# Antibody Fv edits against a bacterial methyltransferase DNA-binding domain protein

The target is a bacterial protein annotated as containing a methylated-DNA-[protein]-cysteine S-methyltransferase DNA-binding domain. The sequence used may be one domain of it.

Target sequence: MHFIDPQDRSQPFHQRVFAAVCQVPAGYVATYGDIGSVLGSPRLARQIGWALSSLAPELHPEHQTIPWHRIINAQGAISYRGDLERAEKQLQRLEAEGVLFDEHGFCDLRRHRWSFVDQIDQVPIKQPDR

Starting Fv, heavy and light variable domains: VH: QVQLQHSGGGLEQPGGSLRISCAASGFTGDFHAMSWVRQAPGKGLQWVSTIRQSLGTTHYADSVRGRFTVSRDTSKNMVYLQMNSLRVEDTALYYCVKTAAATDFWGQGTLVTVSS VL: DIQMTQSPATLSVSPGETVTLSCRASQSVDYFVAWYRHKAGQAPMILVSGASILASGAPARFSGSGYGTEFTLTITSLQSEDFAVYYCLQIYDLPKTFGQGTKVEVK

The site centers on a helical stretch of the target from Leu84 to Glu97 and the following loop through Gly105, with Gln64, His69 and Arg70 to one side. Antibody residues are labeled heavy or light and numbered sequentially along each chain; all other residues belong to the target. The structures are computed, and every effect on binding is a prediction that no experiment has checked.

## 1. Heavy Ala100 to Pro

Changing heavy Ala100 to Pro in CDR-H3 gives predicted affinity on a par with the starting design. The alanine only grazes Glu95, and the proline has no lasting contact with the target.

Proline restricts the backbone, which may explain why nearby heavy Ala102 loses its backbone hydrogen bond with Glu95 and heavy Ala101 leaves Gly98. Heavy Arg52 meanwhile settles closer against Glu88. The edit is not kept.

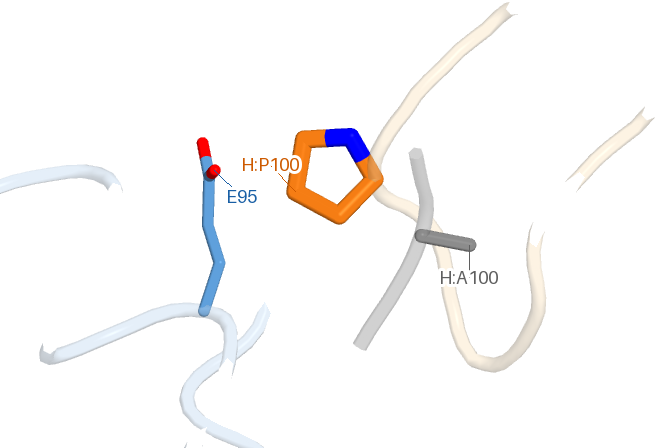
Heavy Ala100 to Pro beside target Glu95, with the old side chain in gray, the new one in orange and target residues in blue. Each close-up shows one of several predicted models, with close polar atoms joined by dashes; some don't hold up in repeat predictions, and the text doesn't count them.

## 2. Light Ser28 to Asn

Carrying light Ser28 to Asn in CDR-L1, the candidate is predicted to be a weaker binder than the best design so far. The serine lies against Gln64 and hydrogen-bonds to it through both backbone and side chain, whereas the asparagine hardly meets it.

Light Asp30 and light Tyr92 also lose their hydrogen bonds to Gln64, and new CDR-H1 contacts with Asp102 and Glu103 do not compensate. Asparagine is polar too, but its larger size seems to upset a closely fitted network. The serine stays.

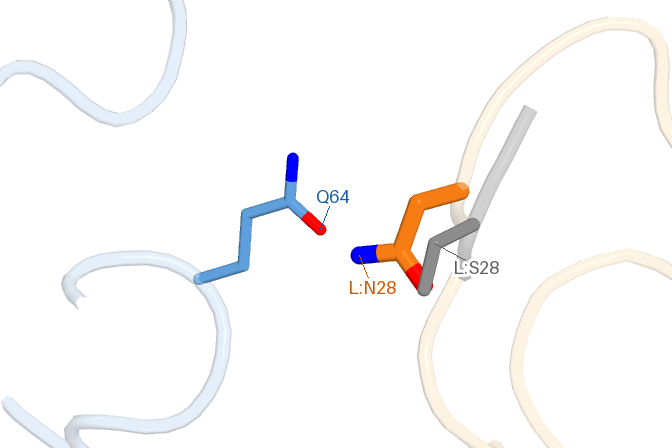
Light Ser28 to Asn with target Gln64.

## 3. Light Tyr31 to Asn and light Ile53 to Leu

The binder is altered by light Tyr31 to Asn in CDR-L1 and light Ile53 to Leu in CDR-L2, and its predicted grip on the target loosens. The tyrosine hydrogen-bonds to Arg70 and Glu97, and both original side chains rest against Glu97.

The new asparagine only brushes Glu97, and the leucine makes glancing contact with Ala96 and Glu97. Thinner coverage of this end of the helix is a plausible cause, but the loss cannot be assigned to either edit alone. The pair is dropped.

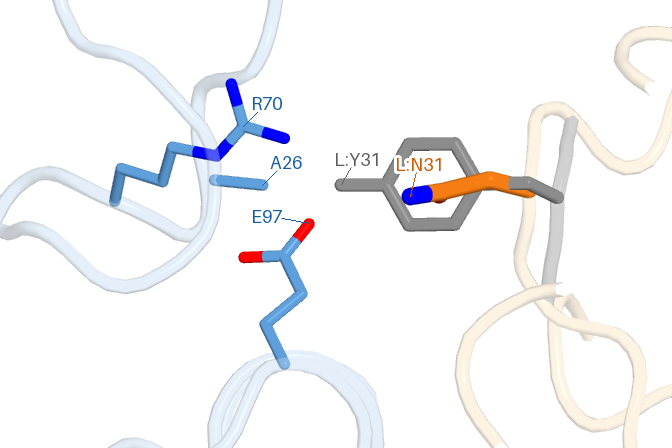
Light Tyr31 to Asn with target Ala26, Arg70 and Glu97.

## 4. Heavy Arg52 to Tyr

As a result of heavy Arg52 to Tyr in CDR-H2, a large amount of predicted affinity is lost. The arginine forms salt bridges with both Glu88 and Glu95 and lies against Leu91 between them.

With tyrosine, the complex cannot be modeled reliably, so no new contacts can be described. A neutral ring cannot replace a long, positive side chain spanning two carboxylates, which suggests that the arginine anchors the interface. It is retained.

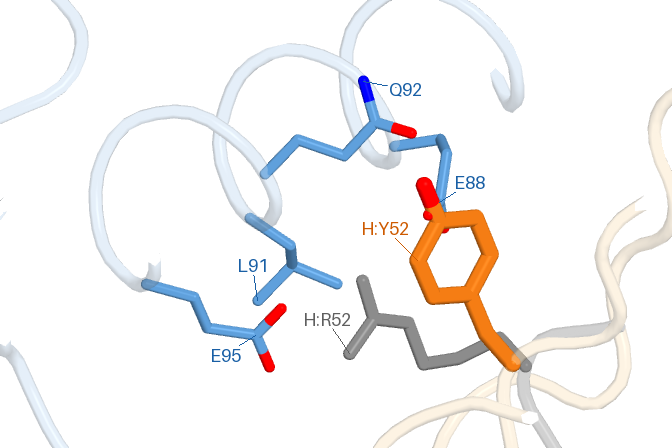
Heavy Arg52 to Tyr, laid onto the earlier design's pose, with target Glu88, Leu91, Gln92 and Glu95.

## 5. Light Ser49 to Tyr

In the light Ser49 to Tyr variant, predicted recognition of the target is poorer than in the best design so far. This framework serine, just before CDR-L2, hydrogen-bonds to the backbone of Ala96.

Tyrosine touches Ala96 without making that bond, and the backbone link between heavy Ala102 and Glu95 also disappears. The ring probably places its hydroxyl too far out to do the serine's job. The edit is set aside.

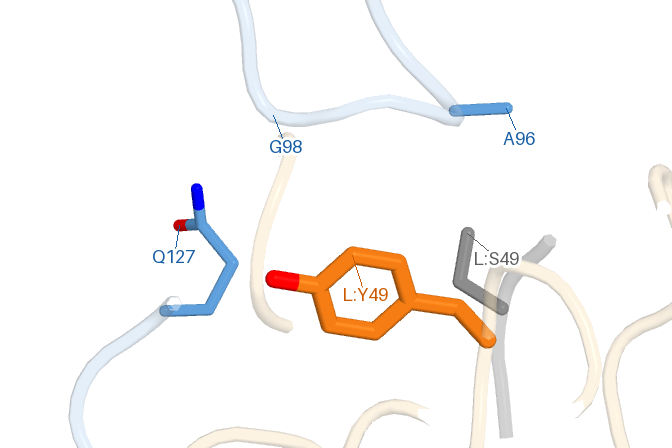
Light Ser49 to Tyr with target Ala96, Gly98 and Gln127.

## 6. Heavy Gly29 to Arg and light Ser56 to Asn

Combining heavy Gly29 to Arg in CDR-H1 with light Ser56 to Asn in CDR-L2 gives about the same predicted affinity as the best design so far. The glycine scarcely reaches Glu103, while the arginine lies against it but forms no salt bridge despite the opposite charges.

Light position 56 has no consistent target contact as either serine or asparagine. Neither edit is carried forward.

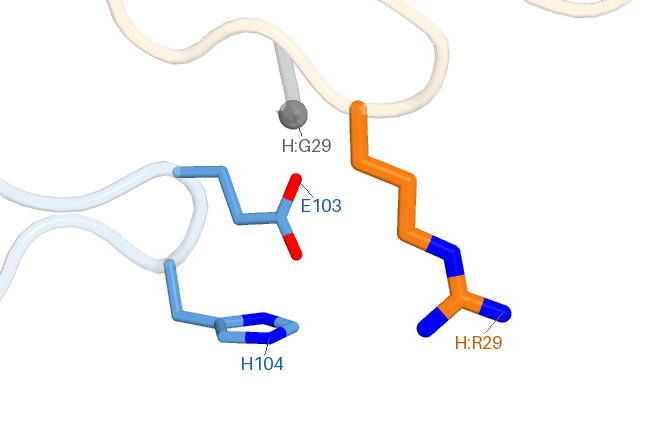
Heavy Gly29 to Arg with target Glu103 and His104.

## 7. Heavy Gly29 to His

Carrying heavy Gly29 to His, the candidate is predicted to be a stronger binder than the best design so far. The imidazole ring rests against Glu103, turning the glycine's marginal contact into a real one at the edge of the site.

Arginine reached the same residue without a gain, though it came with a second edit. A compact ring may suit this spot better than a long, flexible chain, but the contacts do not settle the difference. This candidate becomes the best design so far.

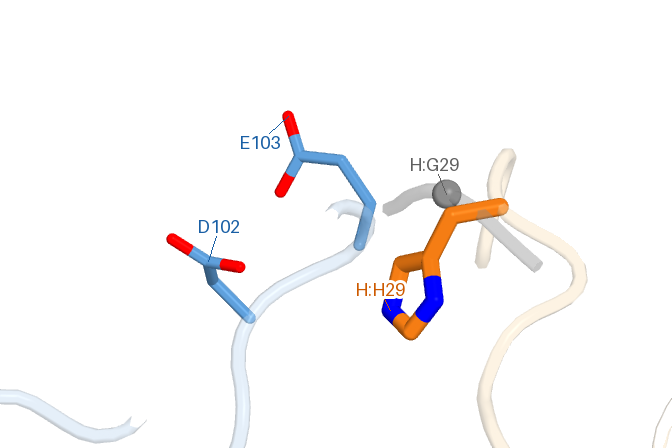
Heavy Gly29 to His with target Asp102 and Glu103.

## 8. Light Tyr31 to Ser and light Phe32 to His

The binder is altered by light Tyr31 to Ser and light Phe32 to His, both in CDR-L1, and its modeled grip loosens greatly. Originally, the tyrosine bonds to Arg70 and Glu97, while the phenylalanine sits against His69, Arg93 and Glu97.

The antibody now adopts a different pose. The serine has no stable partner, and the histidine hydrogen-bonds to Asp102 and touches Cys107. Replacing two adjacent large rings with smaller polar groups likely removes support for the original orientation, although their separate effects are unknown. Both edits are discarded.

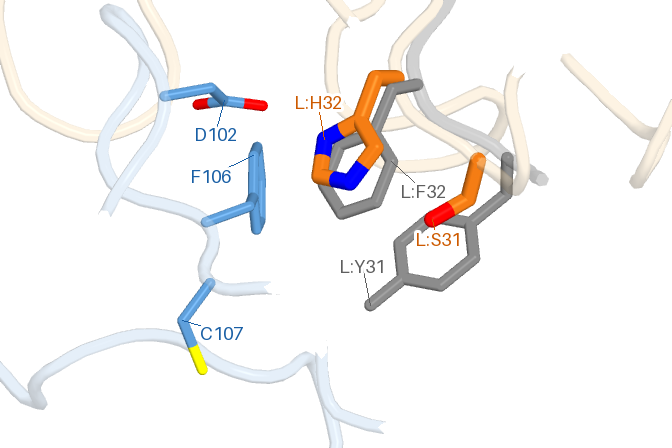
Light Phe32 to His and light Tyr31 to Ser, with the old binder laid onto the new pose, beside target Asp102, Phe106 and Cys107.

## 9. Heavy Ala101 to Arg

As a result of heavy Ala101 to Arg in CDR-H3, predicted affinity falls. The arginine keeps the alanine's contacts with Gly98 and Leu100 but brings a positive charge close to Arg111.

The hydrogen bonds from heavy Ala102 to Glu95 and from light Ser49 to Ala96 are both lost. Repulsion and added bulk may be unsettling the end of the helix, outweighing a few new contacts elsewhere. The alanine stays.

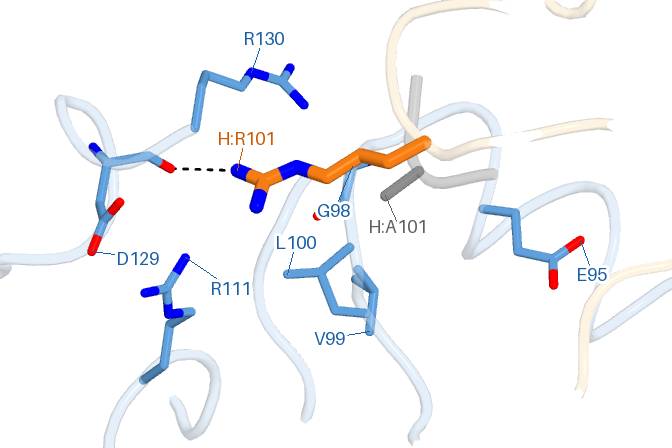
Heavy Ala101 to Arg with target Glu95, Gly98, Val99, Leu100, Arg111, Asp129 and Arg130.

## 10. Light Gly50 to Ser

In the light Gly50 to Ser variant, predicted recognition roughly equals that of the best design so far. This CDR-L2 glycine only skims Ala96, while the serine hydrogen-bonds to its backbone.

Light Ser49 already bonds to the backbone of Ala96, so a second bond may add little once the cost of displacing water is paid. The edit is not kept.

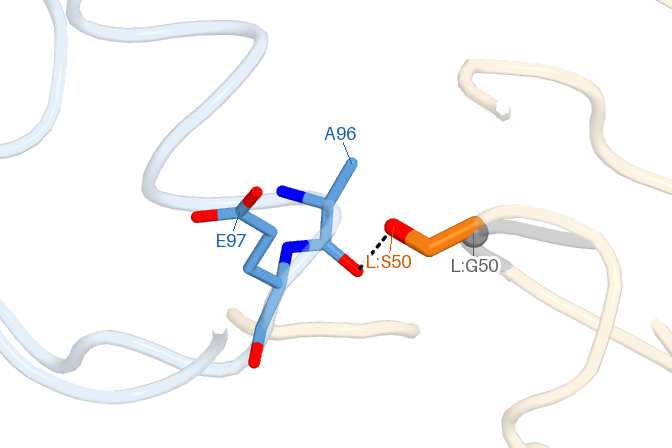
Light Gly50 to Ser with target Ala96 and Glu97.

## 11. Heavy Phe31 to Tyr

Changing heavy Phe31 to Tyr in CDR-H1 leaves predicted affinity about level. Both rings lie against Leu91, Phe101 and Gly105, though the tyrosine gives up the contact with Glu103.

The aromatic ring appears to do the work on this largely nonpolar patch, and the added hydroxyl finds no hydrogen-bond partner on the target. The phenylalanine stays.

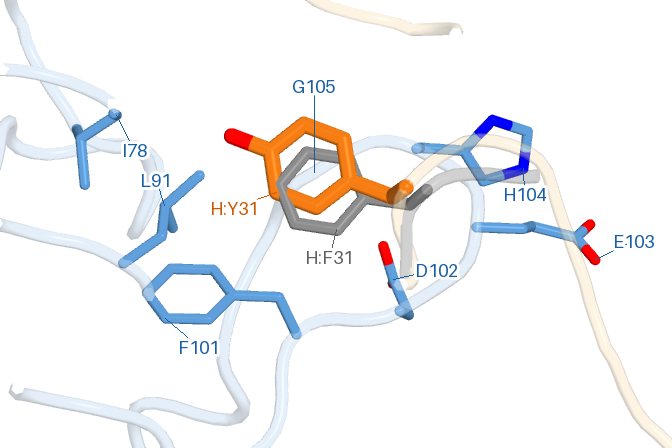
Heavy Phe31 to Tyr with target Ile78, Leu91, Phe101, Asp102, Glu103, His104 and Gly105.

## 12. Light Tyr31 to Asn and light Leu94 to Phe

Carrying light Tyr31 to Asn in CDR-L1 and light Leu94 to Phe in CDR-L3, the candidate is predicted to bind more strongly than the best design so far. The asparagine keeps a hydrogen bond to Glu97 but gives up the tyrosine's bond to Arg70. The leucine touches Glu85, Glu88 and Lys89, whereas the phenylalanine rests on Glu88 alone.

Heavy Arg52 and heavy Leu55 close in on Glu88, and light Asp93 no longer sits near the like charge of Glu85. Better seating along the helix may explain the gain. The same asparagine was part of a design predicted to be weaker in candidate 3, where it lacked the Glu97 bond, but neither edit is tested alone. Both are carried forward alongside heavy His29.

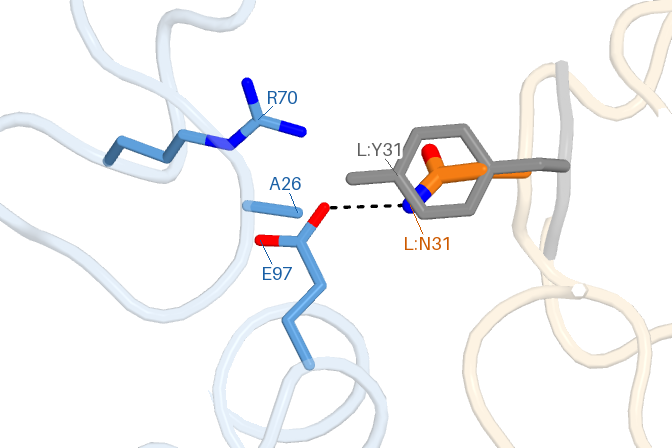
Light Tyr31 to Asn with target Ala26, Arg70 and Glu97.

## 13. Light Ser49 to Val

The binder is altered by light Ser49 to Val in the framework, and its predicted grip loosens sharply. Valine touches Ala96 but has no hydroxyl to bond with its backbone.

Farther away, heavy His59 leaves Glu88 and light Ser28 loses its backbone bond to Gln64. A branched, nonpolar group beside a polar backbone may disturb the wider fit, although the contacts do not fully explain the size of the drop. The serine is retained.

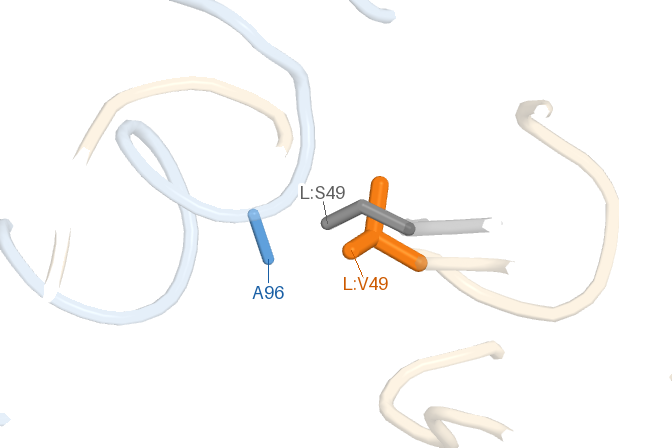
Light Ser49 to Val with target Ala96.

## 14. Light Ser49 to Gln and light Asp93 to Tyr

As a result of light Ser49 to Gln in the framework and light Asp93 to Tyr in CDR-L3, predicted affinity declines. Glutamine contacts Ala96 without the serine's hydrogen bond. The aspartate's salt bridge with Lys89 is lost, and the tyrosine finds no regular partner.

The pose shifts, giving light Asp30 a salt bridge with Arg93 but pulling heavy Thr57 and heavy His59 off Glu88. Either edit could be responsible, though the result agrees with the other replacements of light Ser49. Neither is kept.

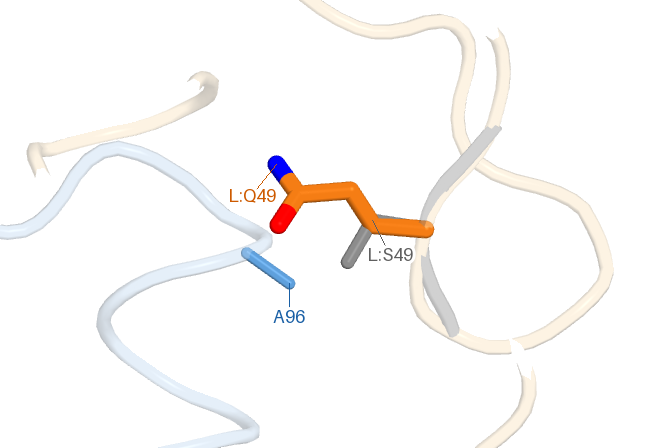
Light Ser49 to Gln, with the old binder laid onto the new pose, beside target Ala96.

## The best design and what the target favors

Candidate 12 is the best overall, combining heavy Gly29 to His, light Tyr31 to Asn and light Leu94 to Phe. It is predicted to bind better than the starting design, and its interface is modeled with confidence.

Final sequence: VH: QVQLQHSGGGLEQPGGSLRISCAASGFTHDFHAMSWVRQAPGKGLQWVSTIRQSLGTTHYADSVRGRFTVSRDTSKNMVYLQMNSLRVEDTALYYCVKTAAATDFWGQGTLVTVSS VL: DIQMTQSPATLSVSPGETVTLSCRASQSVDNFVAWYRHKAGQAPMILVSGASILASGAPARFSGSGYGTEFTLTITSLQSEDFAVYYCLQIYDFPKTFGQGTKVEVK

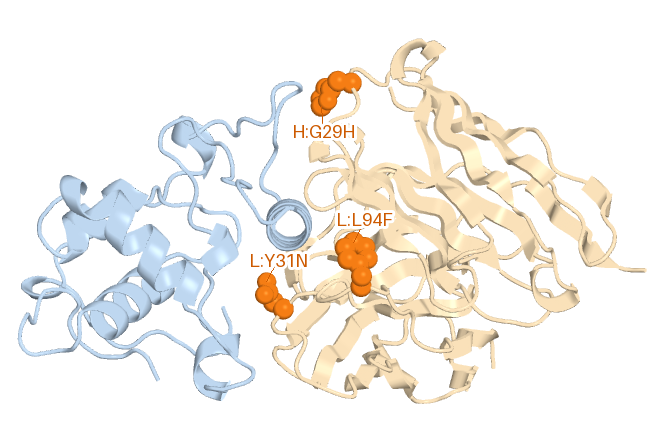
The whole final complex, with the target in pale blue, the binder in pale orange and side chains that differ from the start as orange spheres.

The predictions favor heavy Arg52 bridging Glu88 and Glu95, and small hydroxyl side chains at light 49, for the Ala96 backbone, and light 28, within the Gln64 network. An aromatic ring suits heavy 31 over Leu91 and Phe101. The best model also keeps light Phe32 against His69, Arg93 and Glu97, light Asp93 paired with Lys89, and light Ile91 and light Lys96 bonded to Gln92, though none of these is tested alone.

Histidine is favored at heavy 29, even though its Glu103 contact does not persist in the final model. Light Asn31 and light Phe94 are supported only as a pair.

The predictions argue against losing the heavy Arg52 charge, enlarging light Ser28 or light Ser49, placing a bulky positive residue at heavy 101 near Arg111, and replacing both CDR-L1 rings at once. An added contact or hydrogen bond does not by itself raise predicted affinity, and the favored edits leave these anchors in place.